The target was a PASTA domain-containing protein from Lacticaseibacillus.

Target sequence: MPLVPDLRARPLAEAQLQLKTLGLVGRPIKVTAAVRYANRQPQTVLSMTPPPGQQAKTAAVVKLFYLDAKTLAASQRQAEVLAKKPTATPAHPDLAQKLPAKRHRPQLSEPVKPRELFKS

Starting binder sequence: DAEEEYEEEIKMMMNEFKLTKKLFFRYAPHSKRIRSLFEQLQFALYMALMNAGKSDEFQKAMQEFNKIANQLLENLEKAMKEAEEQEQ

Structure prediction before any mutation:
Amino acid sequence: MPLVPDLRARPLAEAQLQLKTLGLVGRPIKVTAAVRYANRQPQTVLSMTPPPGQQAKTAAVVKLFYLDAKTLAASQRQAEVLAKKPTATPAHPDLAQKLPAKRHRPQLSEPVKPRELFKS
Amino acid sequence: DAEEEYEEEIKMMMNEFKLTKKLFFRYAPHSKRIRSLFEQLQFALYMALMNAGKSDEFQKAMQEFNKIANQLLENLEKAMKEAEEQEQ
């Protein structure tokens, strides 16, 4: 049984051809835009399922996640929105006040674990 | 090495959530619609974390996070522009 090759960062068309040579089926899946894709290359493999190094049956489907130029542009616009900070951090921590009582309560209910998901 | 790939992706998603949270509280804390989207984003991030070792489930949760984030950031951008116009 062939091992799934590591196709990440390869051009999508080359990745599909390599899988076909191994008797596997590459299924391209276009991702939804996200800030974290703003610096990626269009038409290249971002990630794959199953991961590289697994054994695969003949004709198994390997999902190849990618973005196109439109999705890249949308991702870059989102990154720009997140980079637009308010002016200098409004710092009124405490001082004029003596009691930091209930000052900062997030408007969300408390998060469900895991602990690293939320901290404040 | 899939777990290593997911760890880095999760870090970036958590940072994106943190930055989005700052914008939400700054510009739209009283909008019920935007708050609902923010809570959905939080849940989608949680689902991605819970499925980090299951590549198909992680990808599905991550794509859902992306869809919600797109809607939320679009709404936040509008709120930010309205706030800027009023402060001129």

Every structure and binding effect described here was predicted by computation, and none was measured.

The substitution p.Phe38Pro in the binder was expected to lower affinity for the target sharply. Phe38, in helix 2, had made no consistent target contact, yet the mutant could not be placed on the target with confidence. Proline lacks a backbone amide hydrogen and bends helices, so the damage probably lay in the binder's own fold.

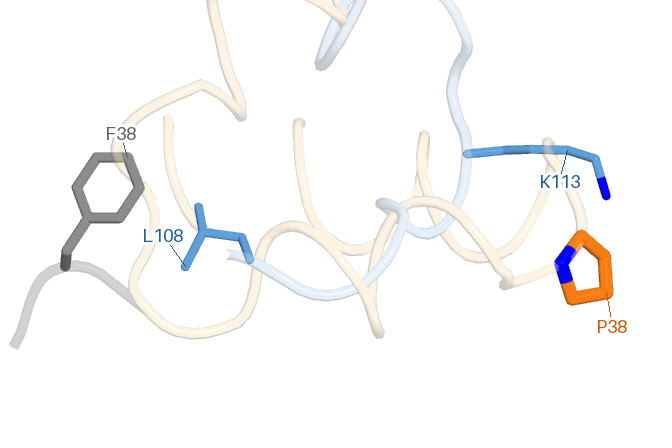
Binder p.Phe38Pro overlaid on the earlier pose near target Leu108 and Lys113, with the old side chain gray, the new one orange and target residues blue. These views use one predicted model apiece and draw its polar contacts as dashes; a bond that most other predictions lack is treated as absent in the text.

For p.Glu77Asp, the model indicated essentially unaltered binding. Glu77, in helix 3, had rested against target Val81. The shorter aspartate kept that contact and formed a salt bridge with target Lys84, while the binder shifted and its Gln63 gained a hydrogen bond to target Thr32. These additions brought no clear benefit, and the starting design remained the running best.

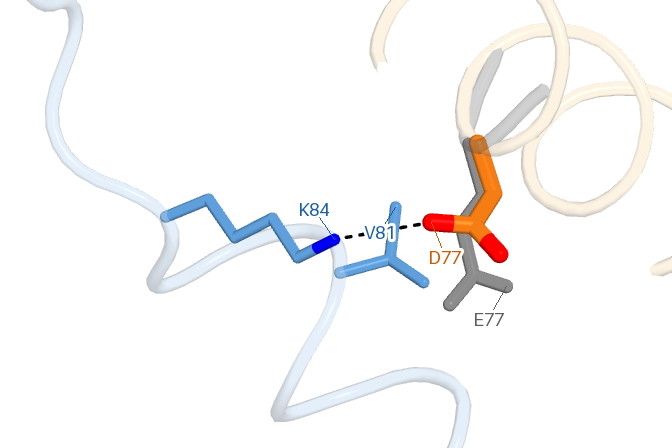
Binder p.Glu77Asp beside target Val81 and Lys84, with the old binder overlaid on the new pose.

Predicted binding of the p.Ser55Gly mutant was on a par with the running best. Ser55, in helix 3, had only grazed target Thr49, Pro50 and Pro51, and glycine grazed Thr49 alone. The serine seemed to contribute little, although new contacts elsewhere in the shifted pose could have masked a cost. Glycine was not adopted.

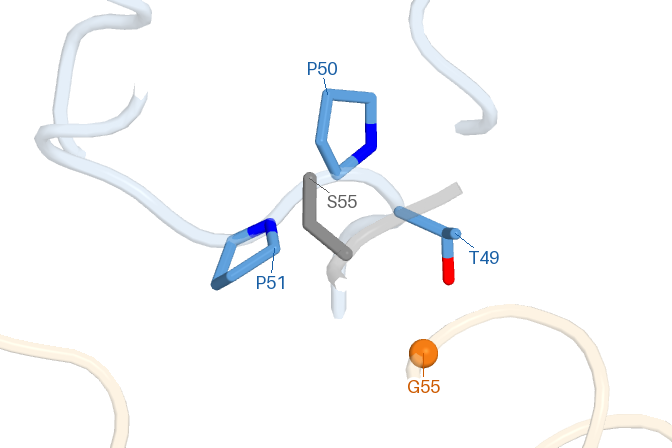
Binder p.Ser55Gly near target Thr49, Pro50 and Pro51.

With p.Gln63Glu and p.Glu77Asp together, modelled engagement of the target intensified. Gln63, in helix 3, had merely brushed target Thr32. Glu63 lay against target Val31 and hydrogen-bonded to both the backbone and the side chain of Thr32, a role suited to a carboxylate, which is a strong acceptor. Asp77 again paired with target Lys84, while binder Asn66 lost its packing against target Ala34. Since Asp77 alone had been neutral, Glu63 was the likelier source of the gain, though it may have needed its partner. Both were carried forward.

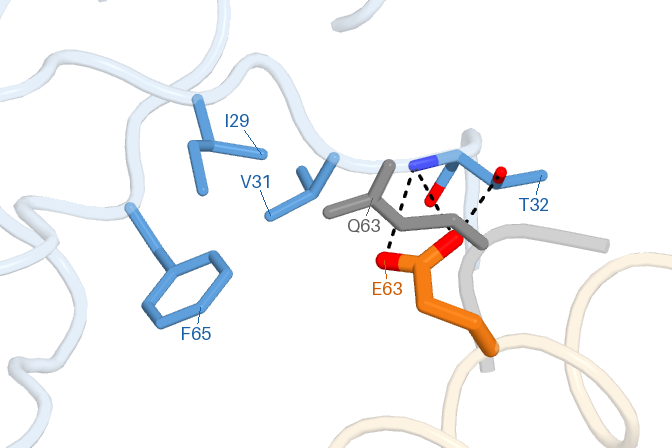
Binder p.Gln63Glu among target Ile29, Val31, Thr32 and Phe65.

The substitution p.Gln59His was expected to raise affinity. In the running best, Gln59 of helix 3 had simply leaned on target Phe65. Histidine kept that contact and also packed against target Ser47 and hydrogen-bonded to it. A flat ring with polar nitrogens plausibly suited a site that offered both an aromatic face and a hydroxyl. The pose adjusted too: binder Tyr6 and Glu87 gained hydrogen bonds to the target backbone at Met48 and Ala88, respectively, and binder Met62 left target Arg36. This mutant became the running best.

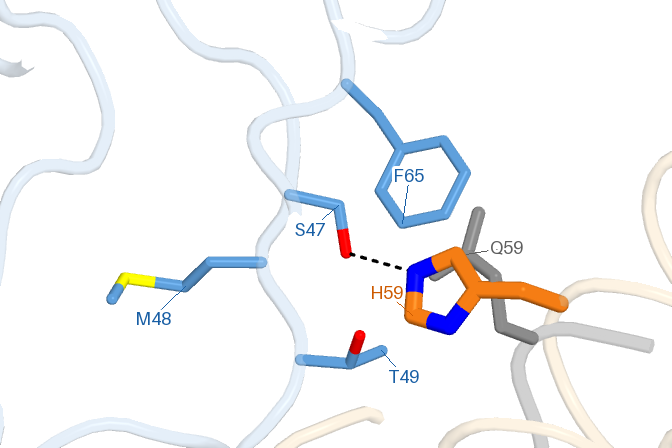
Binder p.Gln59His with target Ser47, Met48, Thr49 and Phe65.

Model output for p.Gln42His showed little change in binding. Neither side chain at this helix 2 position held a lasting target contact. A few interactions elsewhere lapsed as the pose moved, including the Glu87 hydrogen bond, which suggested that they mattered little. The substitution was dropped.

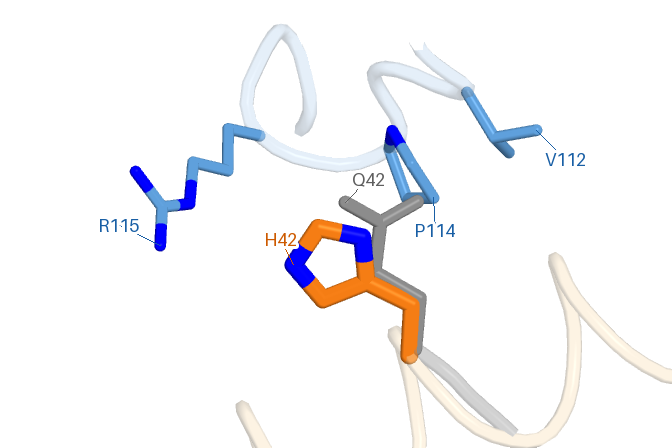
Binder p.Gln42His near target Val112, Pro114 and Arg115, with the old binder overlaid on the new pose.

The mutant combining p.Phe25Tyr and p.Leu49Ile was predicted to bind about as well as the running best. Neither original residue had engaged the target consistently. Tyr25, in helix 1, only just reached target Ala96, and Ile49, in helix 2, found no regular partner. Both were conservative changes outside the main interface, and neither was kept.

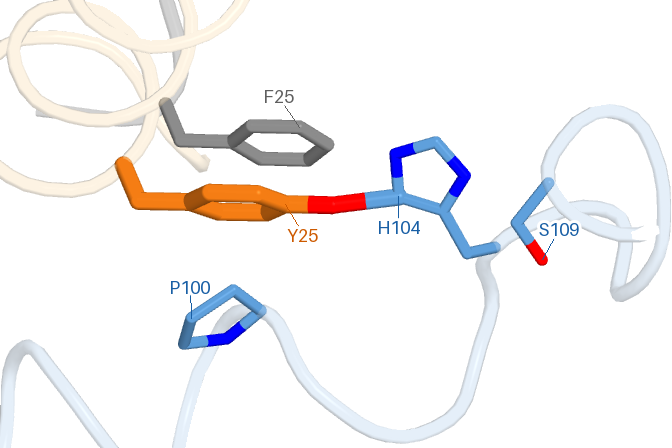
Binder p.Phe25Tyr with target Pro100, His104 and Ser109.

Computed engagement of the target persisted largely unchanged with p.Met80Tyr. Methionine and tyrosine at this helix 3 position both lay against target Lys84. The hydrocarbon stem of a lysine can support either a flexible chain or a ring, which may explain the tolerance. Met80 stayed.

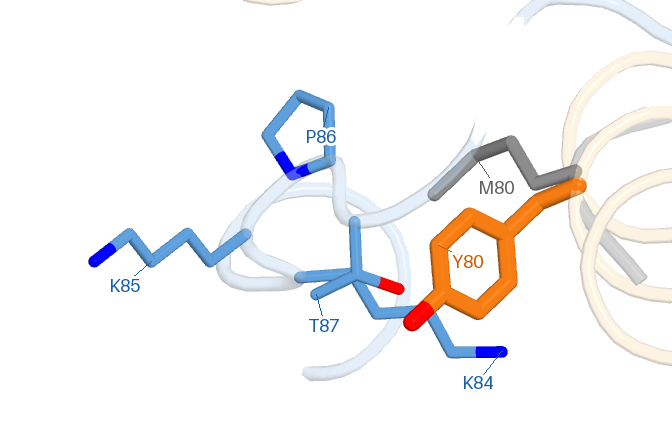
Binder p.Met80Tyr beside target Lys84, Lys85, Pro86 and Thr87, with the old binder overlaid on the new pose.

The substitution p.His59Ile was expected to lower affinity greatly. Isoleucine still met target Phe65 but lost both the packing and the hydrogen bond with Ser47. The binder also shifted, and its Ser55 and Glu63 lost packing against target Thr49 and Thr32, respectively. Unlike glutamine or histidine, isoleucine is wholly nonpolar and branches close to the backbone, so both its chemistry and its shape may have fitted poorly. His59 was retained.

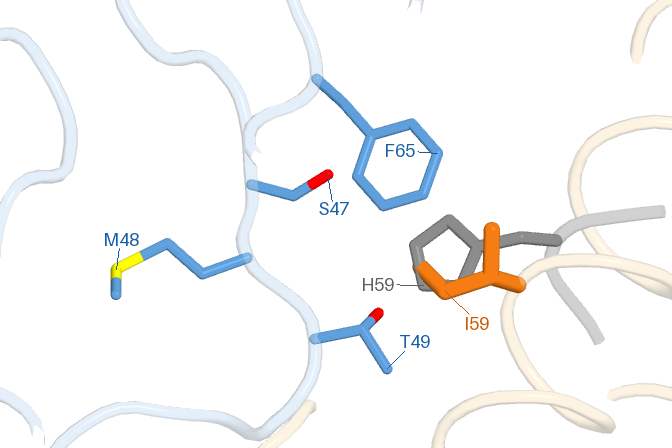
Binder p.His59Ile with target Ser47, Met48, Thr49 and Phe65.

For p.Tyr27Asn together with p.Glu87Arg, the model indicated severely impaired binding. Tyr27, in helix 1, had rested on target Pro86, and Glu87, at the end of helix 3, had packed against target Ala88 and bonded to its backbone. The mutant yielded no reliable pose. Removing a ring from the proline or reversing a charge near a lysine-rich target loop could each have hurt, but their effects could not be separated. Both were discarded.

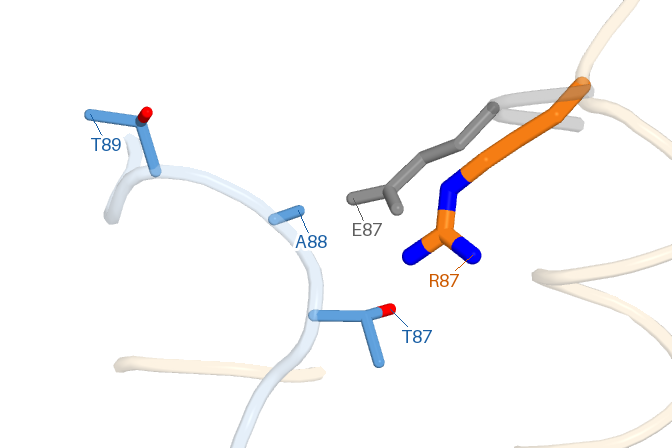
Binder p.Glu87Arg overlaid on the earlier pose near target Thr87, Ala88 and Thr89.

Predicted binding of the mutant carrying p.Asn70Ser and p.Glu87Ala roughly matched the running best. Ser70, in helix 3, preserved the asparagine's hydrogen bond to target Gln78 and added one to the backbone of target Ala33. Ala87 gave up the contacts with target Ala88 and only skimmed Thr89. Glu87 therefore looked dispensable, unless the serine had compensated. Neither change was carried forward.

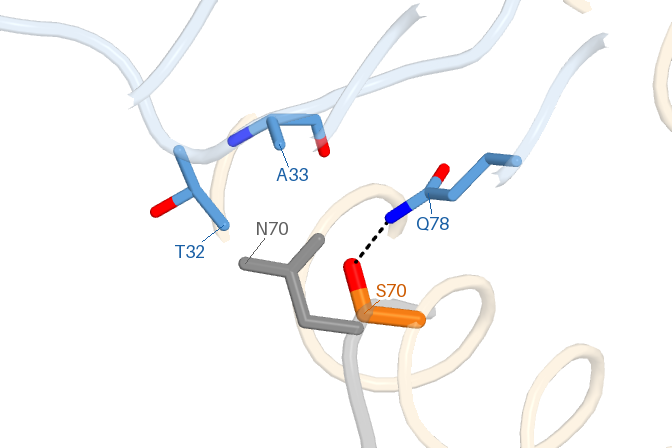
Binder p.Asn70Ser with target Thr32, Ala33 and Gln78.

With p.Glu3Asp, modelled engagement stayed much the same. Neither acid at this position near the start of helix 1 held on to the target. Although the pose moved, shortening the side chain while keeping its charge apparently mattered little, and Glu3 remained.

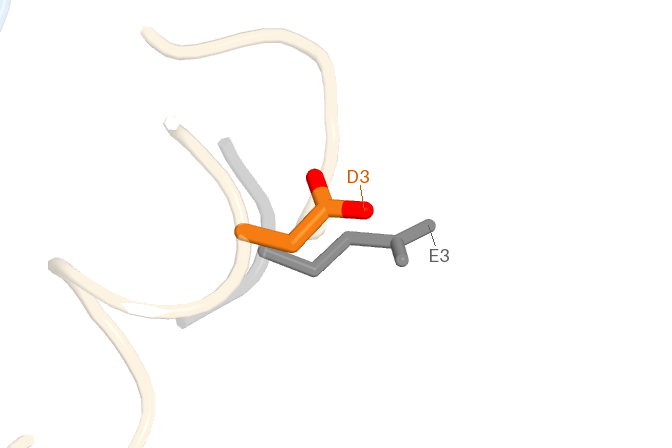
Binder p.Glu3Asp, with the old binder overlaid on the new pose and no target residue near enough to be drawn.

The substitution p.Met13Phe was expected to lower affinity. Both side chains packed against target Arg36 from helix 1, so that contact alone did not explain the loss. The rigid ring may have displaced the binder where flexible methionine could adapt: amid other rearrangements, binder His59 stopped packing on target Ser47, and binder Ala2 replaced Glu5 against target Pro51. Met13 was kept.

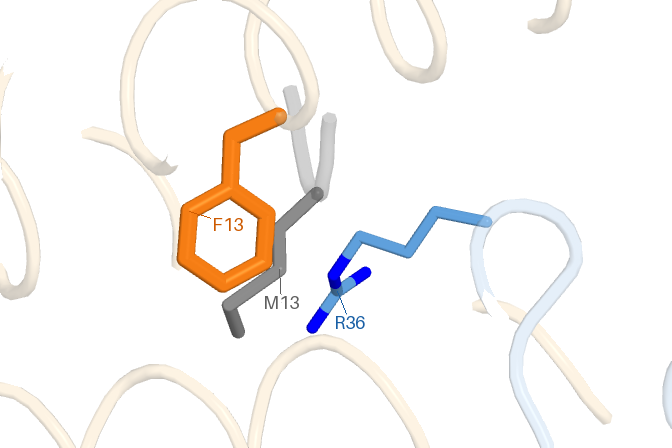
Binder p.Met13Phe against target Arg36.

Model output for p.Tyr46Phe indicated about the same binding as before. Tyr46, in helix 2, had lacked a stable target contact, whereas phenylalanine, without the hydroxyl, settled against target Leu117. This hydrophobic contact near the target's C-terminus brought no evident advantage, and the running best stood.

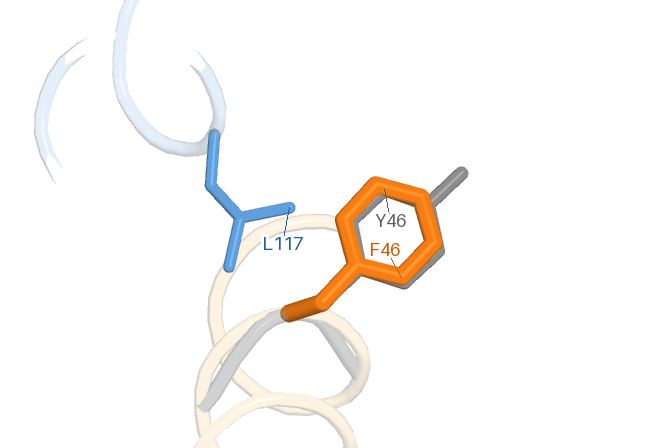
Binder p.Tyr46Phe beside target Leu117.

Predicted binding of the p.Glu5Phe mutant showed a gain over the running best. Glu5, in helix 1, had formed a salt bridge with target Arg8 in the starting design, but by this stage it only packed on target Pro51. Phenylalanine spread across target Arg8, Met48, Pro51 and Pro52. Prolines, methionine and the stem of an arginine offer a largely nonpolar surface, which a ring probably covered better than an acid could. Binder Tyr6 and Ser55 also closed onto Pro51, while Glu87 let go of target Ala88. Phe5 joined the running best.

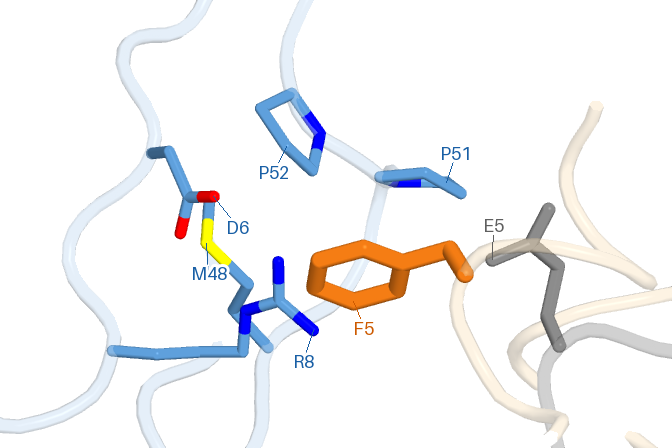
Binder p.Glu5Phe among target Asp6, Arg8, Met48, Pro51 and Pro52.

With p.Met12Glu and p.Asn70Ser together, computed engagement was essentially unchanged. Glu12, in helix 1, lay against target Arg36 as methionine had, but formed no salt bridge, perhaps because binder Glu9 and Glu16 already paired with that arginine. Ser70 again bonded to target Gln78 and the Ala33 backbone. Neither substitution was adopted.

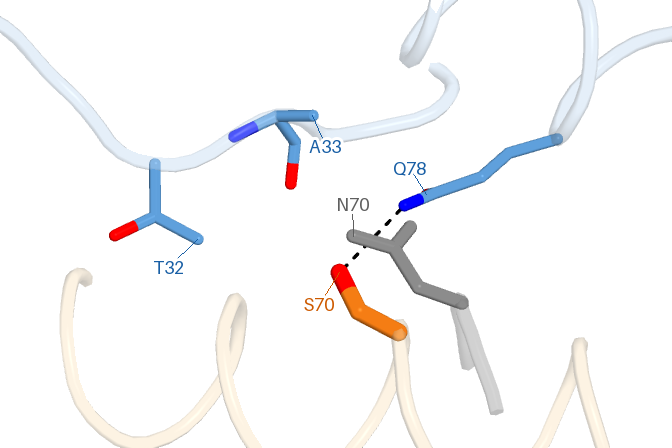
Binder p.Asn70Ser, from the mutant also carrying p.Met12Glu, with target Thr32, Ala33 and Gln78.

The best design overall carried p.Glu5Phe, p.Gln59His, p.Gln63Glu and p.Glu77Asp. It was predicted to bind far better than the starting design, and its interface was modelled with confidence.

Final binder sequence: DAEEFYEEEIKMMMNEFKLTKKLFFRYAPHSKRIRSLFEQLQFALYMALMNAGKSDEFHKAMEEFNKIANQLLENLDKAMKEAEEQEQ

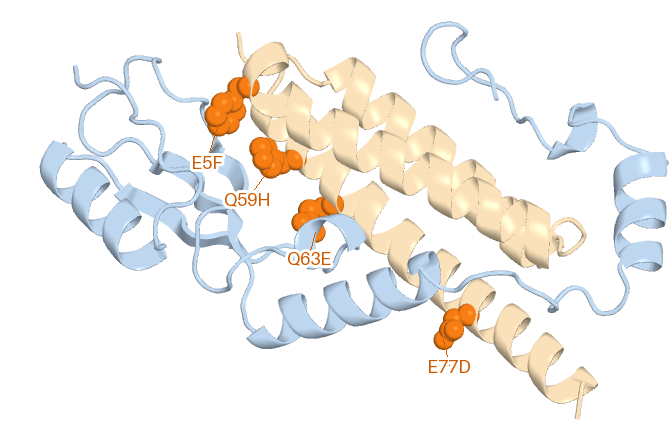
The final complex, with the target pale blue, the binder pale orange and the side chains that differ from the start shown as orange spheres.

Taken together, the predictions favored a binder that gripped this target mainly through helices 1 and 3. They preferred an aromatic ring at binder position 5 over target Met48, Pro51 and Pro52, and a polar ring at 59 that could bond to target Ser47 while lying against Phe65. A carboxylate at 63, bonding to target Thr32, was favored in the company of Asp77 opposite target Lys84.

Around these sites, the preferred models surrounded target Arg36 with binder Glu9, Glu16, Met12, Met13 and Asn66, and paired binder Asp56 with target Lys63. Binder Leu19, Leu23 and Leu73 covered the hydrophobic patch at target Val81 and Leu82, although most of these supporting residues were never varied. Position 70 accepted either asparagine or serine opposite target Gln78, and position 80 accepted methionine or tyrosine.

The predictions disfavored proline at 38 within helix 2, nonpolar branched isoleucine at 59, bulky phenylalanine at 13, and the combination of Asn27 with Arg87. Extra contacts at the margins earned little, and the predicted gains came with closer complementarity at sites the binder already touched.